The target is the addiction module toxin RelE from Candidatus Wildermuthbacteria, possibly a single domain of it. The binder is a 123-residue nanobody, numbered sequentially along the chain.

Target sequence: MEFYFWKASDGKLPVKEFIRREIDKQNAGKFWQRLEFFRELSISSMWREQHLGHYDHELDYLRIILKGVYCRIFCIVEGQKCILFHAFIKKGNKIPAKEAKIAKERVRIYKSR

Starting nanobody: QVQLQESGGGLVQAGGSLRLSCTASGRTSRLRAMGWFRQAPGKDREFVAAIRWSTGSTDNAGSVKGRFTISRDNAKNTVYLQMNSLKPEDTAVYYCAADDFPSLRDPDQYDYWGQGTQVTVSS

A model of the two together, with the target as the first chain:
């Protein structure tokens, strides 16, 4: 499947900025390797192997497990394209509602374009 | 910071060939893909070809498939675009682009760009 990084009105790519700024250098390399691995998978394999998860009727998310770090990336799947809106480090058992709120706002902007 | 410098553009007759080069300098260790885009006057910038470092896989636009070949020299941080069987419709400014994880065909997904090199194909 192909990955598209949602672009904000200021020209920045928030998910790429997260990886560059919030993830240590060693784990950033592993993050890119995980996305390359996912590119070779079918959408059905992504769901079956639980690399994708369902958050609610508006959002899905990617699970990326790194050394000592659990990342989630809120996304929408459109055909063979996975659009990445918001990434965060998961620290507890639940996805915090504030992270989903950020992603939903970006999805709404994306759909209004 | 990454700097990209294109070279190899020029004037050529239809049916001819050119080889474009793009050399990356600066903080290049994070780059994972490089590609070529082109822009004719009055048109949007369009995808030509790209190559991924990790897999060596290439992608070519349908309009140039079989005529253009992208390749890389890792030791020189350089990608090449071999353009054969050139047509007048290939006339454009050709831009090199690079990024750490682009969707290869989408110019909005690339952070680094060269200044462009003109290719003109006369009939």
């Amino acid at each position: 499947m192909e990955f598209y990084f949602w672009k904000a009105s200021d020209g920045k790519l928030p998910v790429k900025e997260f990886i560059r700024r919030e993830i240590d250098k060693q784990n950033a390399g592993k993050f890119w390797q995980r996305l390359e691995f996912f590119r070779e998978l079918s959408i059905s394999s992504m769901w079956r192997e639980q690399h994708l998860g369902h958050y609610d009727h508006e959002l899905d998310y990617l699970r990326i497990i790194l050394k000592g770090v659990y990342c989630r990336i809120f996304c929408i799947v459109e055909g063979q394209k996975c659009i990445l809106f918001h990434a965060f480090i998961k620290k507890g058992n639940k996805i915090p509602a504030k992270e989903a709120k950020i992603a939903k706002e970006r999805v709404r902007i994306y759909k209004s374009r | 910071q990454v700097q990209l410098q294109e070279s190899g553009g020029g004037l050529v007759q239809a049916g001819g060939s050119l080889r474009l080069s793009c050399t990356a300098s600066g903080r290049t260790s994070r780059l994972r893909a490089m590609g070529w885009f082109r822009q004719a006057p009055g048109k949007d910038r369009e995808f030509v070809a790209a190559i991924r470092w990790s897999t060596g896989s290439t992608d070519n636009a349908g309009s140039v498939k079989g005529r253009f070949t992208i390749s890389r020299d890792n030791a020189k941080n350089t990608v090449y675009l071999q353009m054969n069987s050139l047509k007048p419709e290939d006339t454009a400014v050709y831009y090199c682009a690079a990024d750490d994880f682009p969707s290869l065909r989408d110019p909005d997904q690339y952070d680094y760009w060269g200044q462009g090199t003109q290719v003109t194909v006369s009939s």

The target's site combines strand residues Phe3, Tyr4 and Phe5, helical residues including Lys16, Arg20, Trp32, Leu35, Glu36 and Arg39, and loop residues such as Lys7 and Lys25. It is rich in basic and aromatic side chains, and the starting nanobody meets it mainly through CDR3.

All structures and effects on binding are computed estimates, and none has been tested experimentally.

## Round 1

Binding after mutating aspartate 100 to glutamate and aspartate 111 to serine, both in CDR3, is predicted to be far better than that of the starting design. Glu100 keeps the salt bridge to the target's Arg20 and the packing against its Trp32. Ser111 replaces another salt bridge to Arg20 with a hydrogen bond, and the binder's Asp99 gains packing against target Lys16. This round cannot divide the credit, and both mutations enter the baseline.

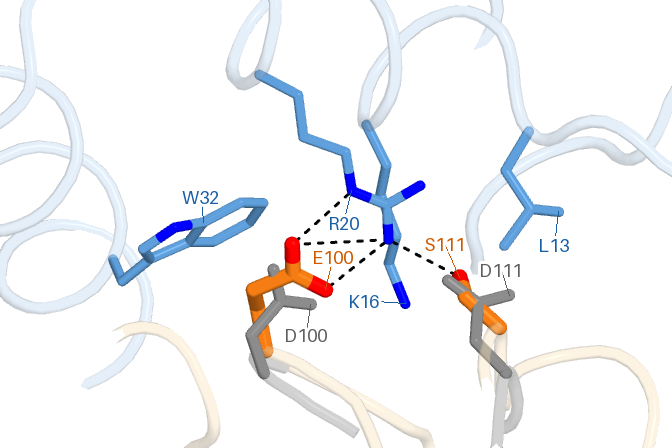
Aspartate 100 to glutamate and aspartate 111 to serine near target Lys16, Arg20 and Trp32, with old side chains gray, new ones orange and target residues blue. Each close-up shows one of several predicted models, with close polar atoms joined by dashes; only those that persist from model to model count as bonds in the text.

## Round 2

The serine 29 to aspartate variant is expected to bind about as well as the baseline. This CDR1 position, previously without a stable contact, forms a salt bridge with the target's Lys25. Exposed ion pairs often barely repay the cost of shedding water, which may apply here. Ser29 stays.

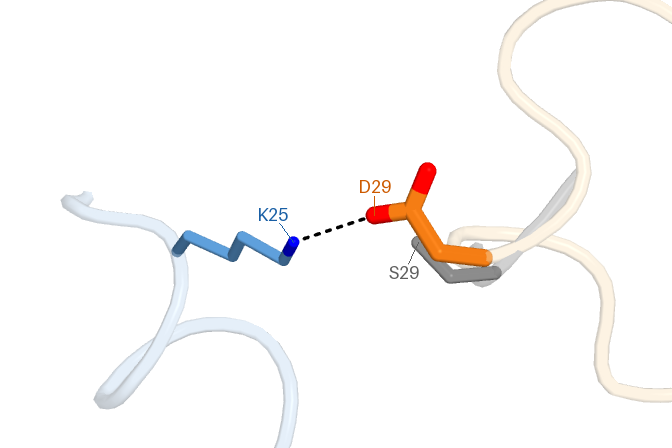
Serine 29 to aspartate, with target Lys25.

## Round 3

The variant combining serine 54 to asparagine in CDR2 with serine 103 to histidine in CDR3 is predicted to bind less strongly. Position 54 loses its hydrogen bond to the target's Glu36, while position 103, previously free, packs against target Tyr4. Either mutation could be responsible, and neither is kept.

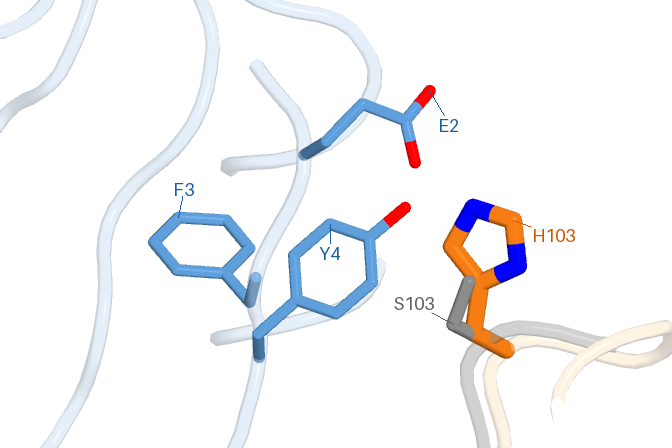
Serine 103 to histidine, with target Glu2, Phe3 and Tyr4.

## Round 4

With glutamate 100 returned to aspartate, the modeled complex weakens. Both residues pair with the target's Arg20 and lie against its Trp32, so their contacts do not explain the difference, although glutamate's extra methylene may allow a more relaxed geometry. The binder's Arg30 also moves away from the like-charged Arg20, without rescuing the variant. Glu100 stays, and evidently contributed to the first round's gain.

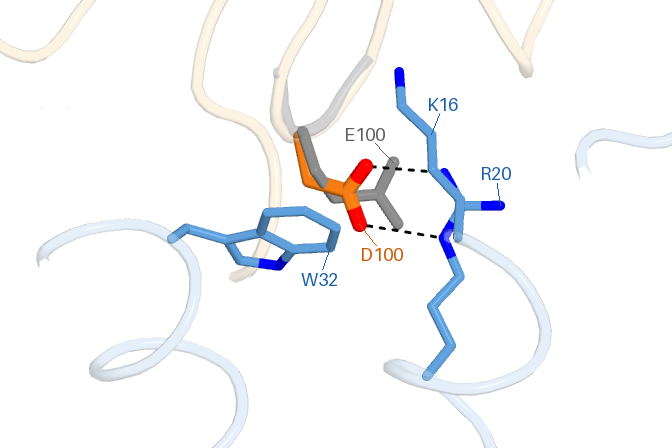
Glutamate 100 to aspartate, with target Lys16, Arg20 and Trp32.

## Round 5

For the variant with glutamate 100 to tyrosine and glutamine 109 to tyrosine, predicted affinity falls sharply. No reliable bound arrangement emerges. In the baseline, Glu100 pairs with target Arg20, while Gln109 in CDR3 packs on target Tyr4 and Phe5, hydrogen bonds to the Phe5 backbone and shares a backbone hydrogen bond with Lys16. Lost charge or added bulk could be at fault, and both mutations are dropped.

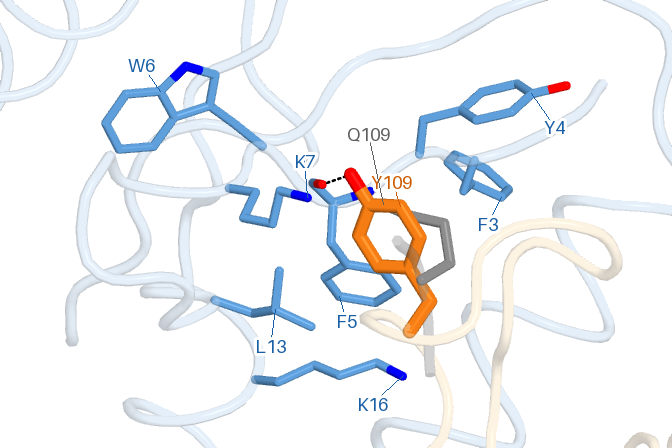
Glutamine 109 to tyrosine, with nearby target residues including Tyr4, Phe5 and Lys16.

## Round 6

Binding after mutating glutamine 109 to tryptophan alone is predicted to be far worse than the baseline's. Again, the model cannot place the binder with confidence. Despite its aromatic neighbors, this position seems to need a slim amide that can hydrogen bond to the target's strand backbone. Gln109 stays.

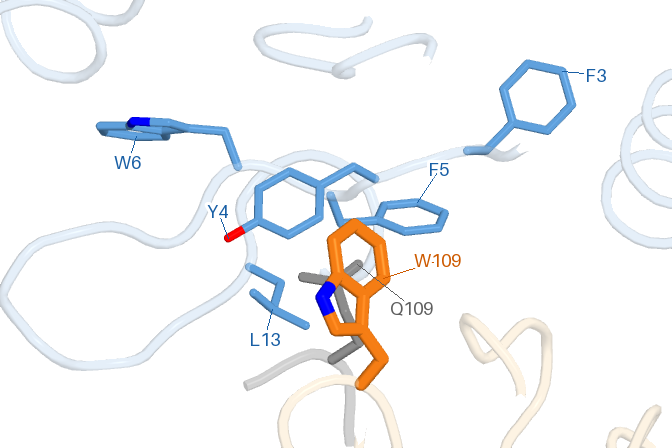
Glutamine 109 to tryptophan, with target Phe3, Tyr4, Phe5, Trp6 and Leu13.

## Round 7

The arginine 30 to asparagine variant is expected to bind the target better. In CDR1, Arg30 places a positive charge near the target's Arg20, whereas neutral Asn30 packs against target Trp32. The binder's Tyr112 also gains packing on Arg20. Relief of repulsion and a closer fit plausibly both contribute, and Asn30 joins the baseline.

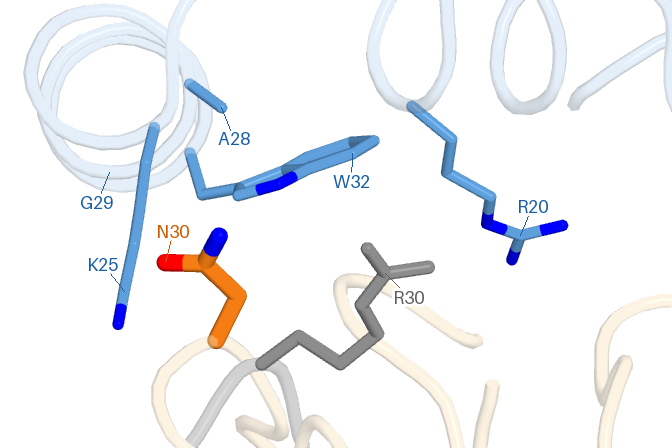
Arginine 30 to asparagine, with target residues including Arg20, Gly29 and Trp32.

## Round 8

The serine 54 to arginine variant is predicted to bind about as strongly as the baseline. Ser54 now only grazes the target's Glu36, and arginine makes no lasting contact despite its complementary charge. The position appears peripheral, and serine is retained.

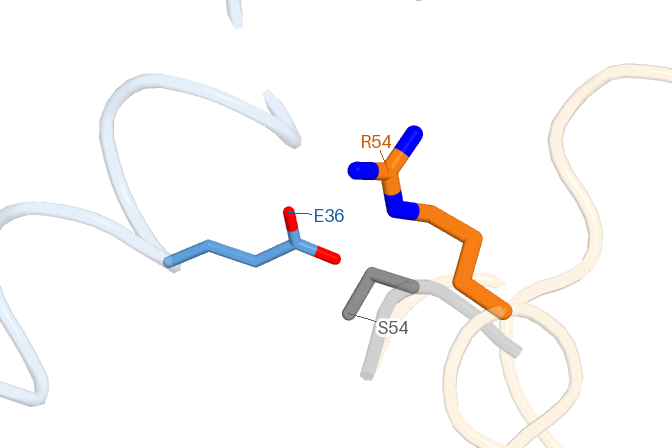
Serine 54 to arginine, with target Glu36.

## Round 9

Owing to the mutation of proline 102 to isoleucine in CDR3, the modeled complex strengthens. Proline only brushes the target's Lys16 and Arg39, while isoleucine packs against target Glu36 and forms a backbone hydrogen bond with it. Unlike proline, isoleucine has a backbone NH to donate, which may explain the gain. Two contacts disappear: the salt bridge from binder Arg32 to Glu36, and the backbone hydrogen bond between binder Phe101 and Lys16. Ile102 is carried forward.

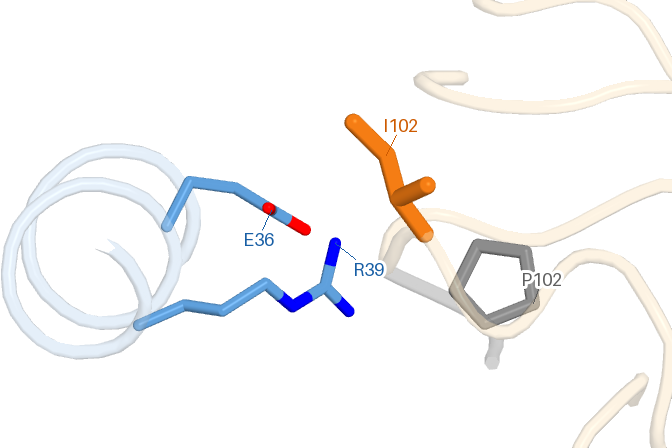
Proline 102 to isoleucine, with target Glu36 and Arg39 and the old binder superposed on the new pose.

## Round 10

For serine 29 to aspartate on the updated baseline, predicted affinity stays level. This time neither residue contacts the target steadily, suggesting that the earlier bridge to target Lys25 was incidental. Ser29 remains.

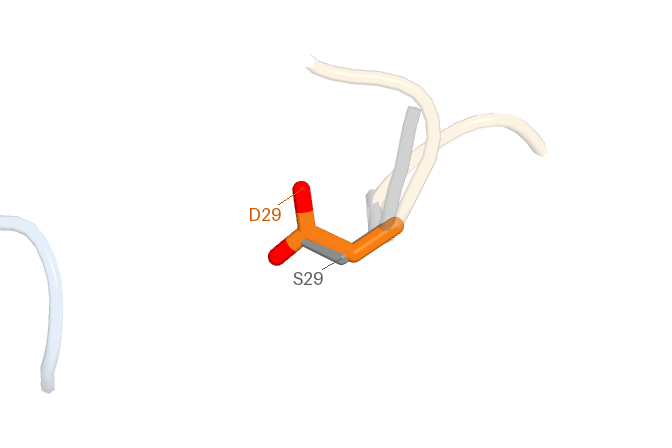
Serine 29 to aspartate, with no target residue near enough to draw.

## Round 11

Binding after mutating isoleucine 102 to tryptophan is predicted to be worse than the baseline's. The packing and backbone hydrogen bond shift from the target's Glu36 to its Arg39, and the binder's Arg52 gains a salt bridge with Glu36. The large indole may displace the loop from a better position. Ile102 stays.

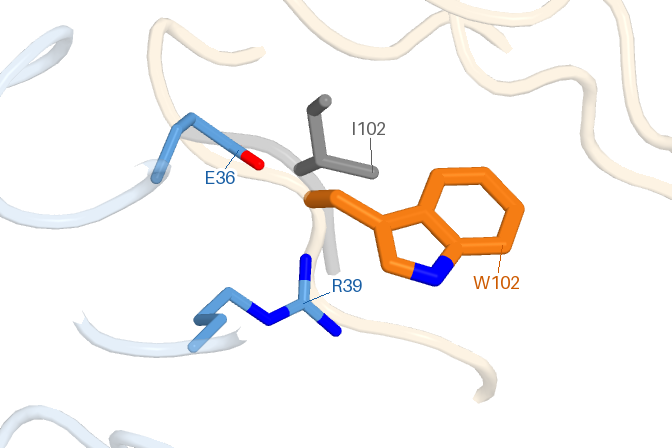
Isoleucine 102 to tryptophan, with target Glu36 and Arg39.

## Round 12

The variant with isoleucine 102 to proline and leucine 104 to valine is expected to bind far worse. Proline gives up both contacts with target Glu36. Binder Phe101 regains its backbone hydrogen bond with target Lys16, but binder Arg32 loses one to the backbone of target Gly29. Round 9 suggests that proline explains part of the decline. Position 104 has no steady target contact with either side chain, and its share is unresolved. Neither mutation is kept.

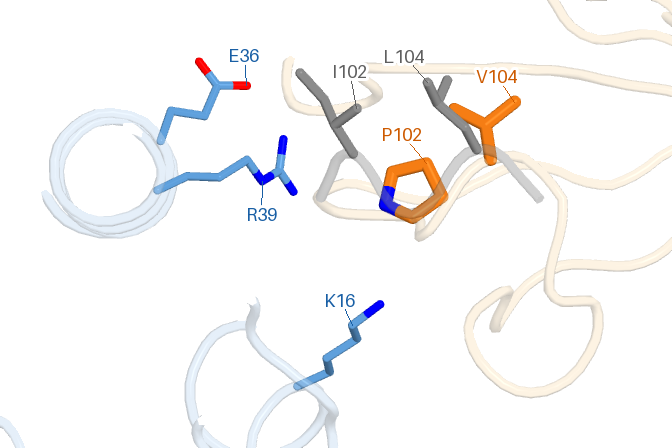
Isoleucine 102 to proline and leucine 104 to valine, with target Lys16, Glu36 and Arg39.

## Round 13

The glutamate 100 to aspartate variant, made on the current baseline, is predicted to bind much less strongly. As in round 4, the contacts with target Arg20 and Trp32 persist and do not account for the loss. The longer acid is thus preferred in two backgrounds and is retained.

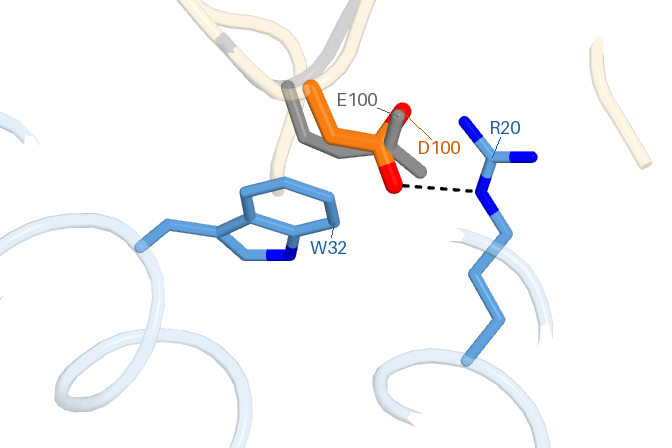
Glutamate 100 to aspartate, with target Arg20 and Trp32.

## Round 14

With tyrosine 110 mutated to valine in CDR3, the modeled complex weakens. Neither residue steadily touches the target, yet binder Asp99 loses its packing on target Lys16 and its bridge to Arg20, and binder Ile102 loses its hydrogen bond with target Glu36. New links from binder Arg32 to Glu36 and binder Ser111 to Lys16 do not compensate. Tyr110 may support the loop's shape, and it stays.

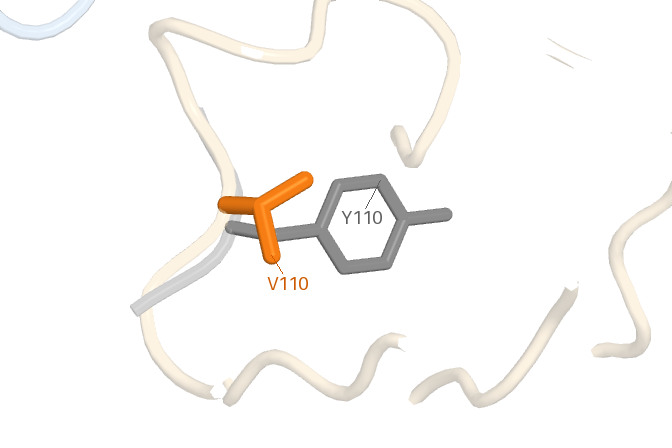
Tyrosine 110 to valine, with no target residue in drawing range.

## Round 15

For the arginine 32 to serine variant in CDR1, predicted affinity falls. Arginine hydrogen bonds to the backbone of the target's Gly29, whereas the shorter serine makes only slight contact with target Glu36. Binder Ile102 also loses both Glu36 contacts, although Phe101 recovers its backbone hydrogen bond with target Lys16. Arg32 may help seat CDR3, and it is retained.

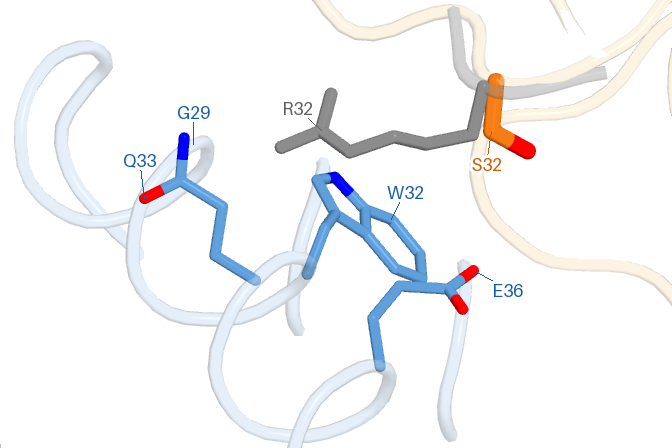
Arginine 32 to serine, with target Gly29, Trp32, Gln33 and Glu36.

## Round 16

Binding after mutating aspartate 99 to glutamate in CDR3 is predicted to be far worse than the baseline's. Asp99 packs against the target's Lys16 and forms salt bridges with both Lys16 and Arg20, while the glutamate variant yields no dependable complex. Since the charge is unchanged, the extra length probably fits poorly. Asp99 stays.

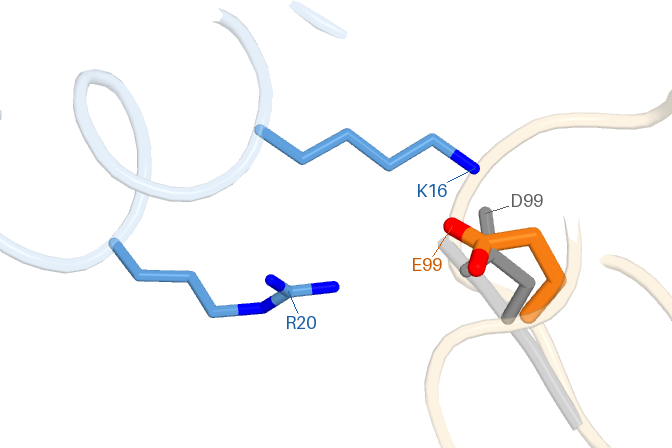
Aspartate 99 to glutamate, with target Lys16 and Arg20.

## Final design

The best design is the round 9 variant, carrying Asn30, Glu100, Ile102 and Ser111. Its interface is modeled with confidence, and it is predicted to bind far better than the starting nanobody.

Final nanobody: QVQLQESGGGLVQAGGSLRLSCTASGRTSNLRAMGWFRQAPGKDREFVAAIRWSTGSTDNAGSVKGRFTISRDNAKNTVYLQMNSLKPEDTAVYYCAADEFISLRDPDQYSYWGQGTQVTVSS

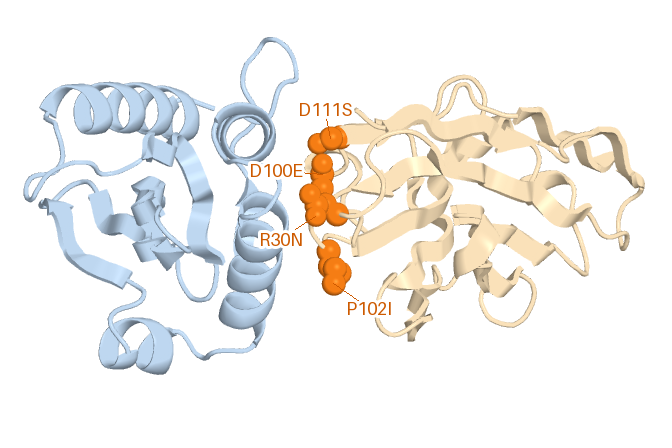
The final complex, with the target pale blue, the binder pale orange and side chains that differ from the start as orange spheres.

## What the predictions favor

The predictions favor CDR3 acids of specific lengths facing the target's Lys16 and Arg20: aspartate at binder position 99 and glutamate at 100. Binder Ser111 and Tyr112 add hydrogen bonds to Arg20. Binder Phe101 packs among target Phe3, Phe5, Trp32, Leu35, Glu36 and Arg39, and binder Asp108 pairs with target Lys7, although neither was varied.

Backbone hydrogen bonding also appears important, with binder glutamine 109 at target Phe5, isoleucine 102 at target Glu36 and arginine 32 at target Gly29. A small neutral residue suits binder position 30, and tyrosine at 110 seems to help indirectly.

The models disfavor large aromatics at binder position 109, proline or tryptophan at 102, arginine at 30 near target Arg20, and changing the length of either acid at 99 or 100. The charges tried at peripheral positions 29 and 54 bring no predicted benefit.